# Mutations in a minibinder against a TPP-binding domain protein

The target was a bacterial thiamine pyrophosphate enzyme N-terminal TPP-binding domain-containing protein.

Target sequence: MEWLKEHKENARKFSAALKKEGFNFFTGVPCSLLGALIEDLSKKKGACYIPAVREDAAFGTAGGAYLAGKLPAVLIQNSGLGYSLNVLTSFNLIYKIPVLCIVGFRGHGPDAPEHLVMGKSCLKILEDVGIGTMVPEKETLNEALARAKKVMTEKKEPFAIFIKKGIFGA

Starting binder sequence: NPFVEFLKGLDADDFFRRARKAYAEHGLEGNFALLDDLEDVYDSDLSAEEVSEILDKKMDEADNPLSVGILQFFAYLVLAKNQ

This is the structural model for those sequences.
């Protein structure tokens, strides 16, 4: 399928941009919308993708990685944000522990019933607790990454980039 | 192997220094004892099972999210030491 080749190329480019910006620790829970990105991070020499059992554990481990001198990114589905809010609010925001959240944006448009509530609400939930968000197109991924890096560096806060269906996976 | 490369990049002294700073910046200096204990575990000849039991107990006793994150990542420092 030509779209599979496109997803892999998008992932290759974004993985390279992440590494260029200094991101060197990756964890998360599998999400089909992030499939090509997870695959690329898992296969490359020098890549450090460590799958987590649950989303809250991923954020805990990423926080420890930051303390160990790494620049972390967590790859999750947006439905996992509800479970992760306690860590993001009571740990990352309070103690100024930045993390990049790369979020598969389920329920943005037609989707399975279990994704519809978070699909409608997740951006506002994050904004209400003070977490910056962006929903880029494939052509503006690097602009979103630059903004995320700026917020993480200057404010030491988490930042979330939401990945729409069709960028790294169906 | 990407996991092996990750383990090679860890710096225990830097981790403990940053953890102390984080506790101090947030008025949590009472947790310096936890870091002292973890440094003792890190410097010890304890088996992986003995370390795991200690970490499980300290995780159960942790009363703040910063300590939880520190404990979760400390396991990787022990793995890195044993590489």
């Amino acid at each position: 399928m030509e779209w599979l080749k496109e997803h892999k190329e998008n992932a290759r480019k974004f993985s390279a941009a992440l590494k260029k910006e200094g991101f060197n620790f990756f964890t998360g829970v599998p999400c089909s919308l992030l499939g090509a990105l997870i695959e690329d991070l898992s296969k490359k020499k020098g890549a450090c993708y460590i799958p987590a059992v649950r989303e809250d554990a991923a954020f805990g481990t990423a926080g420890g990685a930051y303390l160990a001198g790494k620049l972390p990114a967590v790859l999750i589905q947006n439905s996992g944000l509800g479970y992760s809010l306690n860590v993001l609010t009571s740990f990352n925001l309070i103690y100024k522990i930045p993390v990049l959240c790369i979020v598969g944006f389920r329920g943005h448009g037609p989707d399975a019933p279990e994704h519809l509530v978070m699909g409608k609400s997740c951006l506002k939930i994050l904004e209400d607790v003070g977490i910056g968000t962006m929903v880029p197109e494939k052509e503006t991924l690097n602009e979103a990454l630059a903004r995320a890096k700026k917020v993480m560096t200057e404010k030491k806060e988490p930042f979330a980039i939401f990945i729409k269906k069709g960028i790294f996976g169906a | 192997n990407p996991f092996v490369e990750f383990l090679k990049g860890l710096d225990a002294d830097d981790f403990f220094r940053r953890a102390r700073k984080a506790y101090a910046e947030h008025g949590l200096e009472g947790n310096f004892a936890l870091l002292d204990d973890l440094e003792d575990v890190y410097d010890s000849d304890l088996s992986a099972e003995e370390v795991s039991e200690i970490l499980d107990k300290k995780m159960d006793e942790a009363d703040n999210p910063l300590s939880v994150g520190i404990l979760q990542f400390f396991a990787y420092l022990v793995l890195a030491k044993n590489q």

None of these binders was made or assayed, so every structure and binding effect is a prediction.

## Step 1: Y76H

Y76H came out ahead of the starting design in the prediction and became the parent, the design on which further mutations were made. With tyrosine at this helix 5 position, the binder could not be placed reliably on the target. H76 had no consistent target partner, so its contacts did not explain the gain.

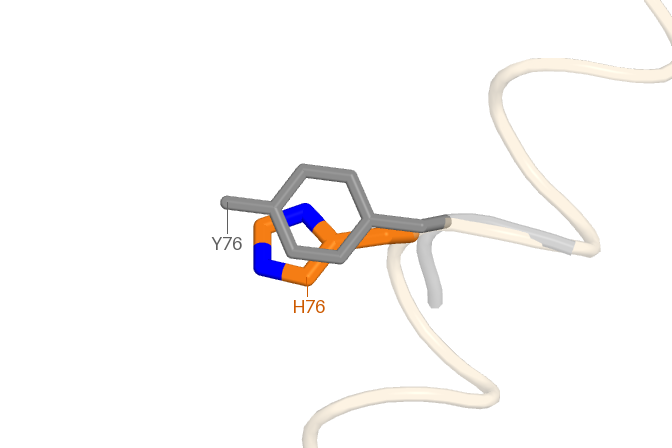
Y76H, with the old binder overlaid on the new pose, the old side chain gray and the new one orange; target residues, blue in close-ups, are too distant to appear here. Dashes in these pictures mark polar contacts in a single prediction; some don't hold up in repeat predictions, and the text doesn't count them.

## Step 2: L66F

L66F was predicted to bind worse and was dropped. In the parent, L66 on helix 5 rested against target Y95, whereas the mutant had no dependable binding position. The larger, rigid ring may have fitted poorly beside that tyrosine.

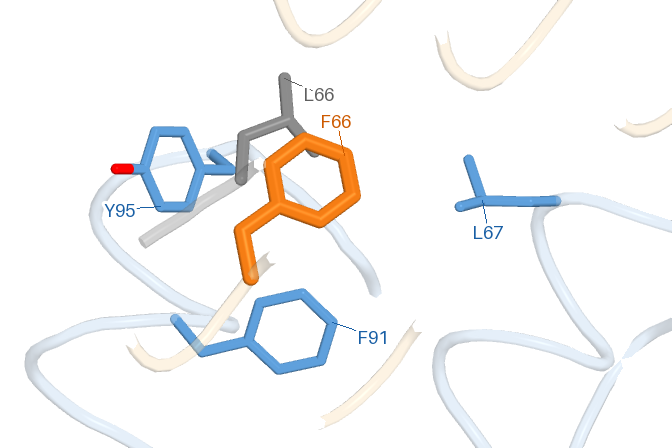
L66F beside target L67, F91 and Y95.

## Step 3: H26L+G69A

H26L+G69A gave a predicted loss, and the parent stayed. Binder H26 in helix 2 had hydrogen-bonded to the backbone of target Y95 and packed against Y95 and K96, while binder G69 in helix 5 grazed target F91. The mutant's placement was uncertain. Leucine's side chain cannot hydrogen-bond, and alanine needs more room than glycine, so either mutation could have been responsible.

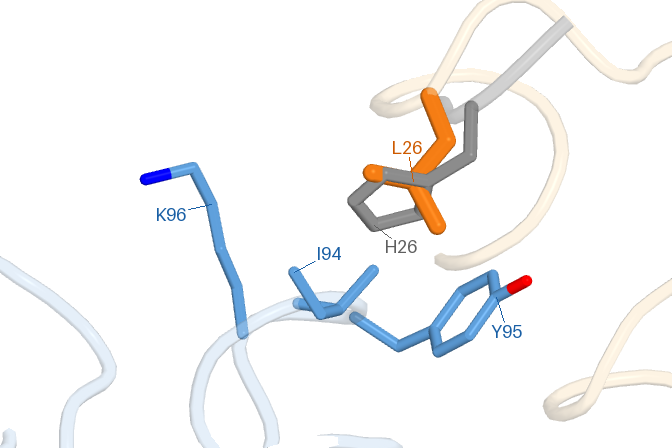
H26L near target I94, Y95 and K96.

## Step 4: F3L+D14N

With F3L+D14N the modelled interaction got weaker, and neither was kept. In helix 1, F3 had contacted target I50 and T61, whereas L3 met C48 and I50. In helix 2, D14 had only brushed the target, whereas N14 hydrogen-bonded to the backbone of target A68. Binder P65 also reached target F91. Losing the aromatic ring may have outweighed these additions, but the mutations were not separated.

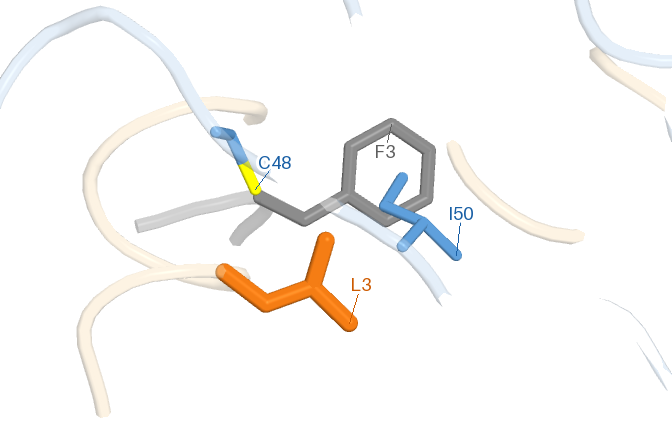
F3L with target C48 and I50, the old binder overlaid on the new pose.

## Step 5: R18S

R18S came out behind in the prediction and was set aside. R18 in helix 2 had lain against target L67 and G69. Serine still touched L67 and hydrogen-bonded to its backbone, but no longer reached G69. Such a short side chain perhaps covered too little surface.

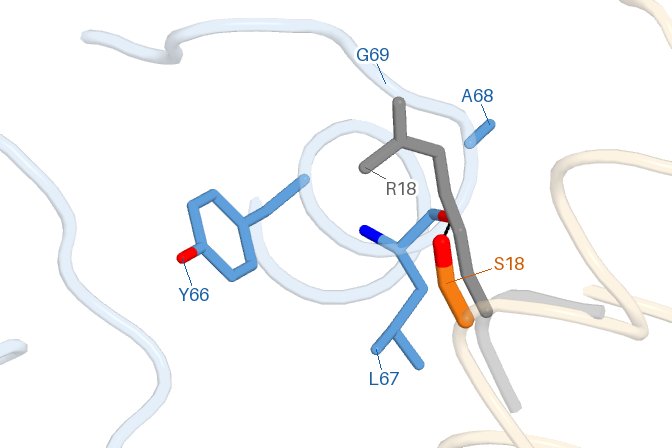
R18S beside target Y66, L67, A68 and G69.

## Step 6: F6W

The F6W variant was expected to be a weaker binder, so F6 remained. This helix 1 residue had packed against target F25, I50 and K70, and tryptophan exchanged I50 for C48. Binder F3 also left target T61, while binder P65 gained target F91, suggesting that the larger ring shifted how the binder sat.

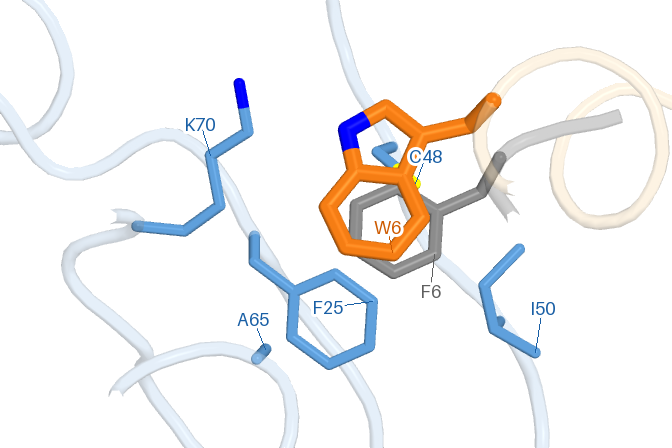
F6W among target F25, C48, I50, A65 and K70.

## Step 7: F3Q+R18N

F3Q+R18N produced a large predicted gain and joined Y76H in the parent. Q3 gave up target I50 and T61 to pack against C48 and hydrogen-bond to the backbone of Y49, in a target strand. N18 lost target G69 but kept L67 and bonded to its backbone. Binder F6, L7 and F15 gained target A47, I50 and G64, respectively, while binder L10 lost target A68.

Amide side chains suit exposed backbone groups, and these bonds may have settled the surrounding packing. Neither mutation was tried alone, so the credit belonged to the pair.

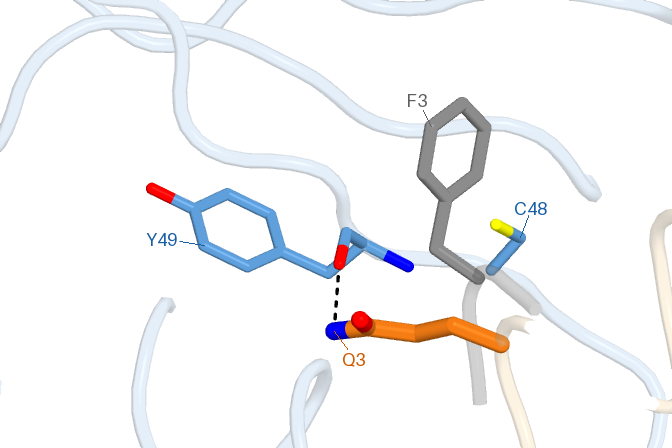
F3Q with target C48 and Y49, the old binder overlaid on the new pose.

## Step 8: G69H

G69H was predicted to bind far worse and was discarded. Binder G69 had only skimmed target G60, G64 and F91, while histidine pressed against V87 and F91. Elsewhere, binder Q3 lost both its packing and its hydrogen bond, binder F6 traded target A47 for I50, and binder L10 regained target A68. Glycine probably allowed a close approach that a bulky side chain prevented.

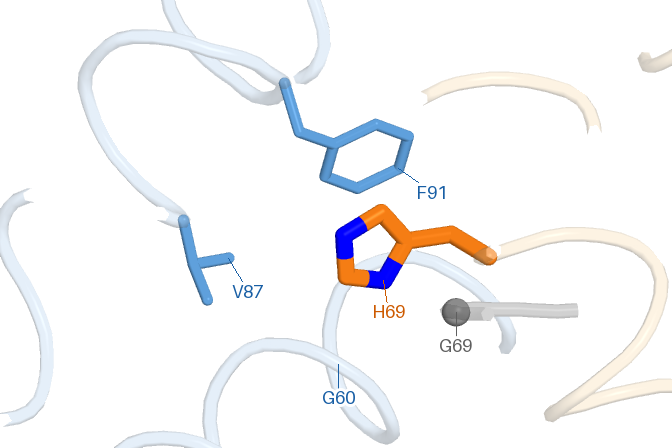
G69H facing target G60, V87 and F91.

## Step 9: F6Y

F6Y weakened the modelled interaction, leaving the parent unchanged. Binder F6 had contacted target G46, A47, C48 and K70. Tyrosine hydrogen-bonded to the backbone of target N24 but lost G46 and A47, and binder Q3 slipped off target C48. Accommodating the hydroxyl apparently cost more than its bond returned.

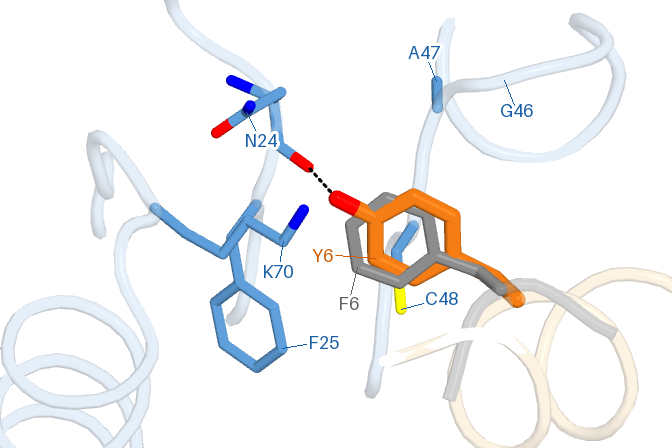
F6Y among target N24, F25, G46, A47, C48 and K70.

## Step 10: D14L

D14L brought a predicted gain and was carried forward. Aspartate had made only glancing contact with target L67, whereas leucine packed against target A68. A nonpolar side chain plausibly suited this hydrophobic helix end better than a charge, even though binder F73 lost touch with target F25.

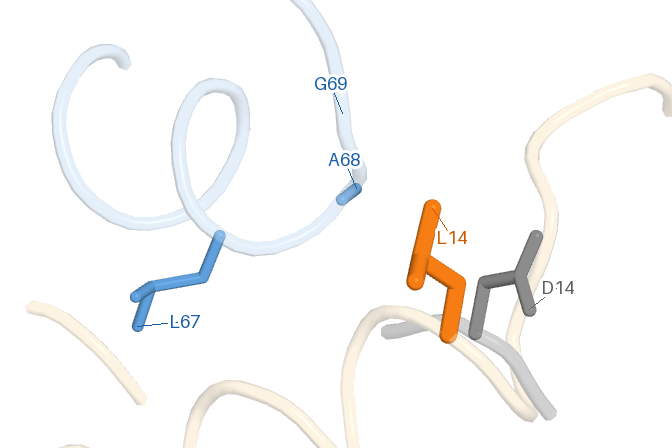
D14L beside target L67, A68 and G69.

## Step 11: I70L

I70L left predicted binding about the same and was not adopted. I70 in helix 5 had packed against target L67, which leucine only grazed. Binder F15 and P65 lost target L67 and Y95, respectively, while binder L66 gained target F91, perhaps in compensation.

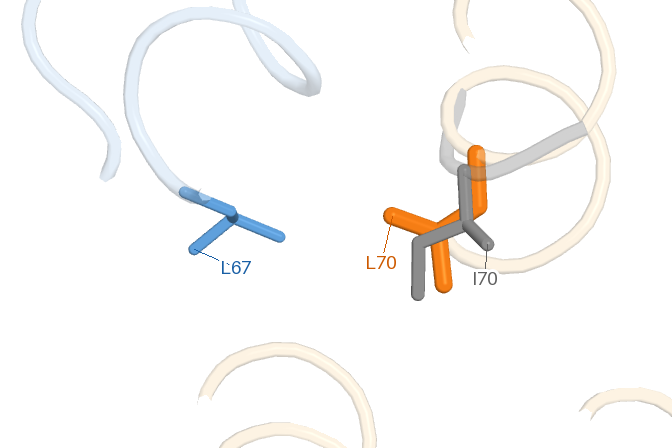
I70L next to target L67.

## Step 12: L10V

The L10V variant was expected to be a stronger binder and became the parent. L10, in a binder loop, had leaned on target K70, while valine lightly touched A68 and K70. Binder F73 regained target F25, and binder H76 moved from target T61 to I50. Binder L14 and P65 lost target A68 and Y95, respectively. These mixed changes offered no clear explanation.

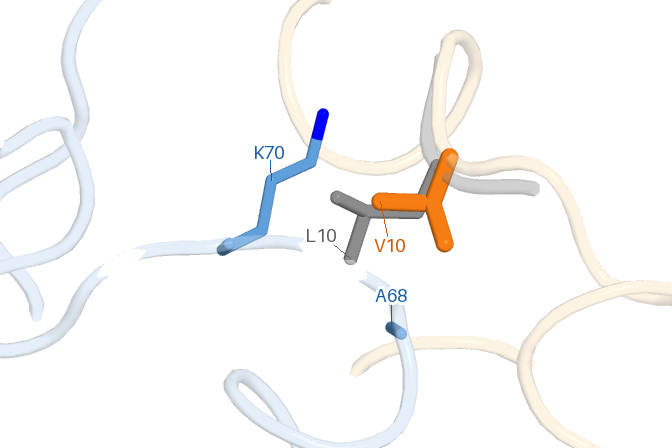
L10V near target A68 and K70.

## Step 13: F6W

On this parent, F6W came out about level in the prediction and was not kept. Tryptophan preserved contact with target F25, A47, C48 and K70 but lost G46, and binder F73 lost target F25. Unlike in step 6, binder F6 had no contact with target I50 to forfeit, which may explain the tolerance.

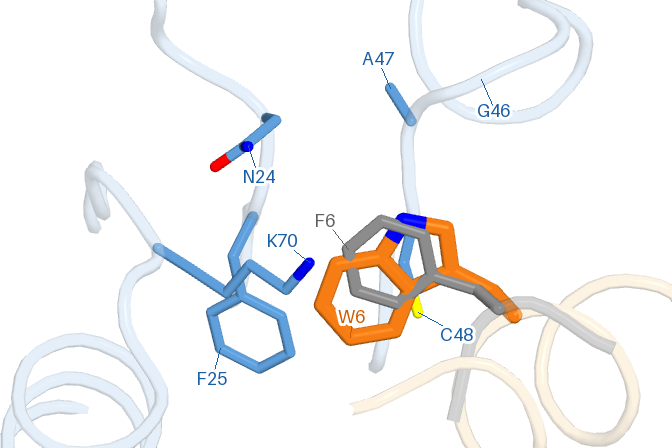
F6W among target N24, F25, G46, A47, C48 and K70.

## Step 14: L66Q

A predicted loss followed L66Q, so leucine stayed. Glutamine lay against target F91 instead of Y95, and binder F6 lost target F25. Together with L66F, this suggested that the site suited a nonpolar side chain of moderate size.

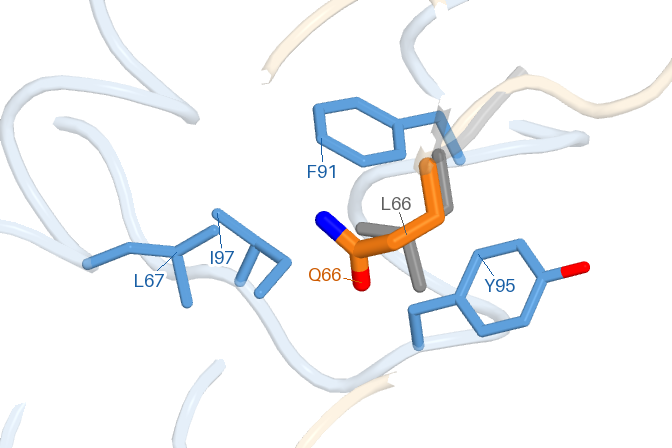
L66Q with target L67, F91, Y95 and I97.

## Step 15: Q72H

Q72H made no appreciable difference to the modelled interaction, and the parent was retained. Q72 in helix 5 had packed against target A57 and G60. Histidine kept both and added T61, but the extra contact brought no evident benefit.

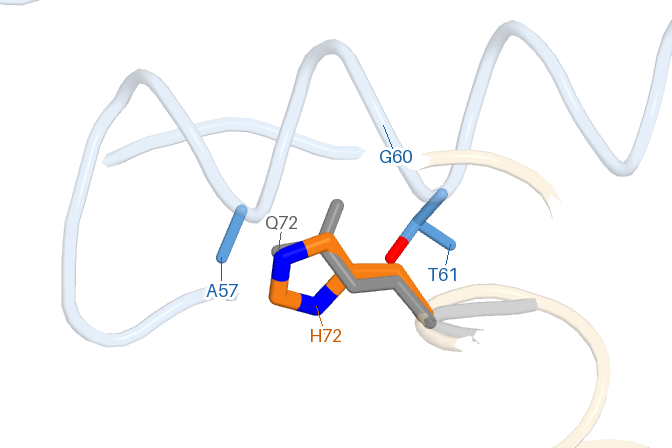
Q72H against target A57, G60 and T61.

## The final design and what the target wants

The best design carried F3Q+L10V+D14L+R18N+Y76H and was predicted to bind far better than the start, with a confidently modelled interface.

Final binder sequence: NPQVEFLKGVDADLFFRNARKAYAEHGLEGNFALLDDLEDVYDSDLSAEEVSEILDKKMDEADNPLSVGILQFFAHLVLAKNQ

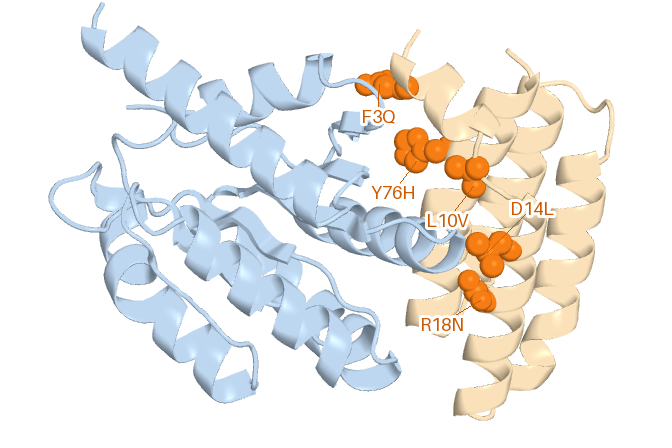
The final complex, with the target pale blue, the binder pale orange and side chains that differ from the start as orange spheres.

The predictions favored hydrophobic packing across the target's helices. Binder F15 and F73 covered target G64 and A68, with F15 and I70 against target L67. Binder P65 met target S90 and F91, and binder H26, L28 and L66 gathered around target Y95. Along helix 5, the preferred residues were leucine at 66, glycine at 69 and histidine at 76, while leucine at 70 and histidine at 72 were tolerated.

Around this patch, the predictions favored the binder amides Q3 and N18 as a pair, bonded to the backbone of target Y49 and L67, respectively. They also favored valine at binder position 10, leucine at 14, and phenylalanine at 6, between target F25, G46 to C48 and K70.

They argued against bulk at binder position 69, phenylalanine or glutamine at 66, serine at 18 and tyrosine at 6, where tryptophan was at best neutral. A new hydrogen bond did not by itself ensure a predicted gain, and had to be weighed with the packing around it.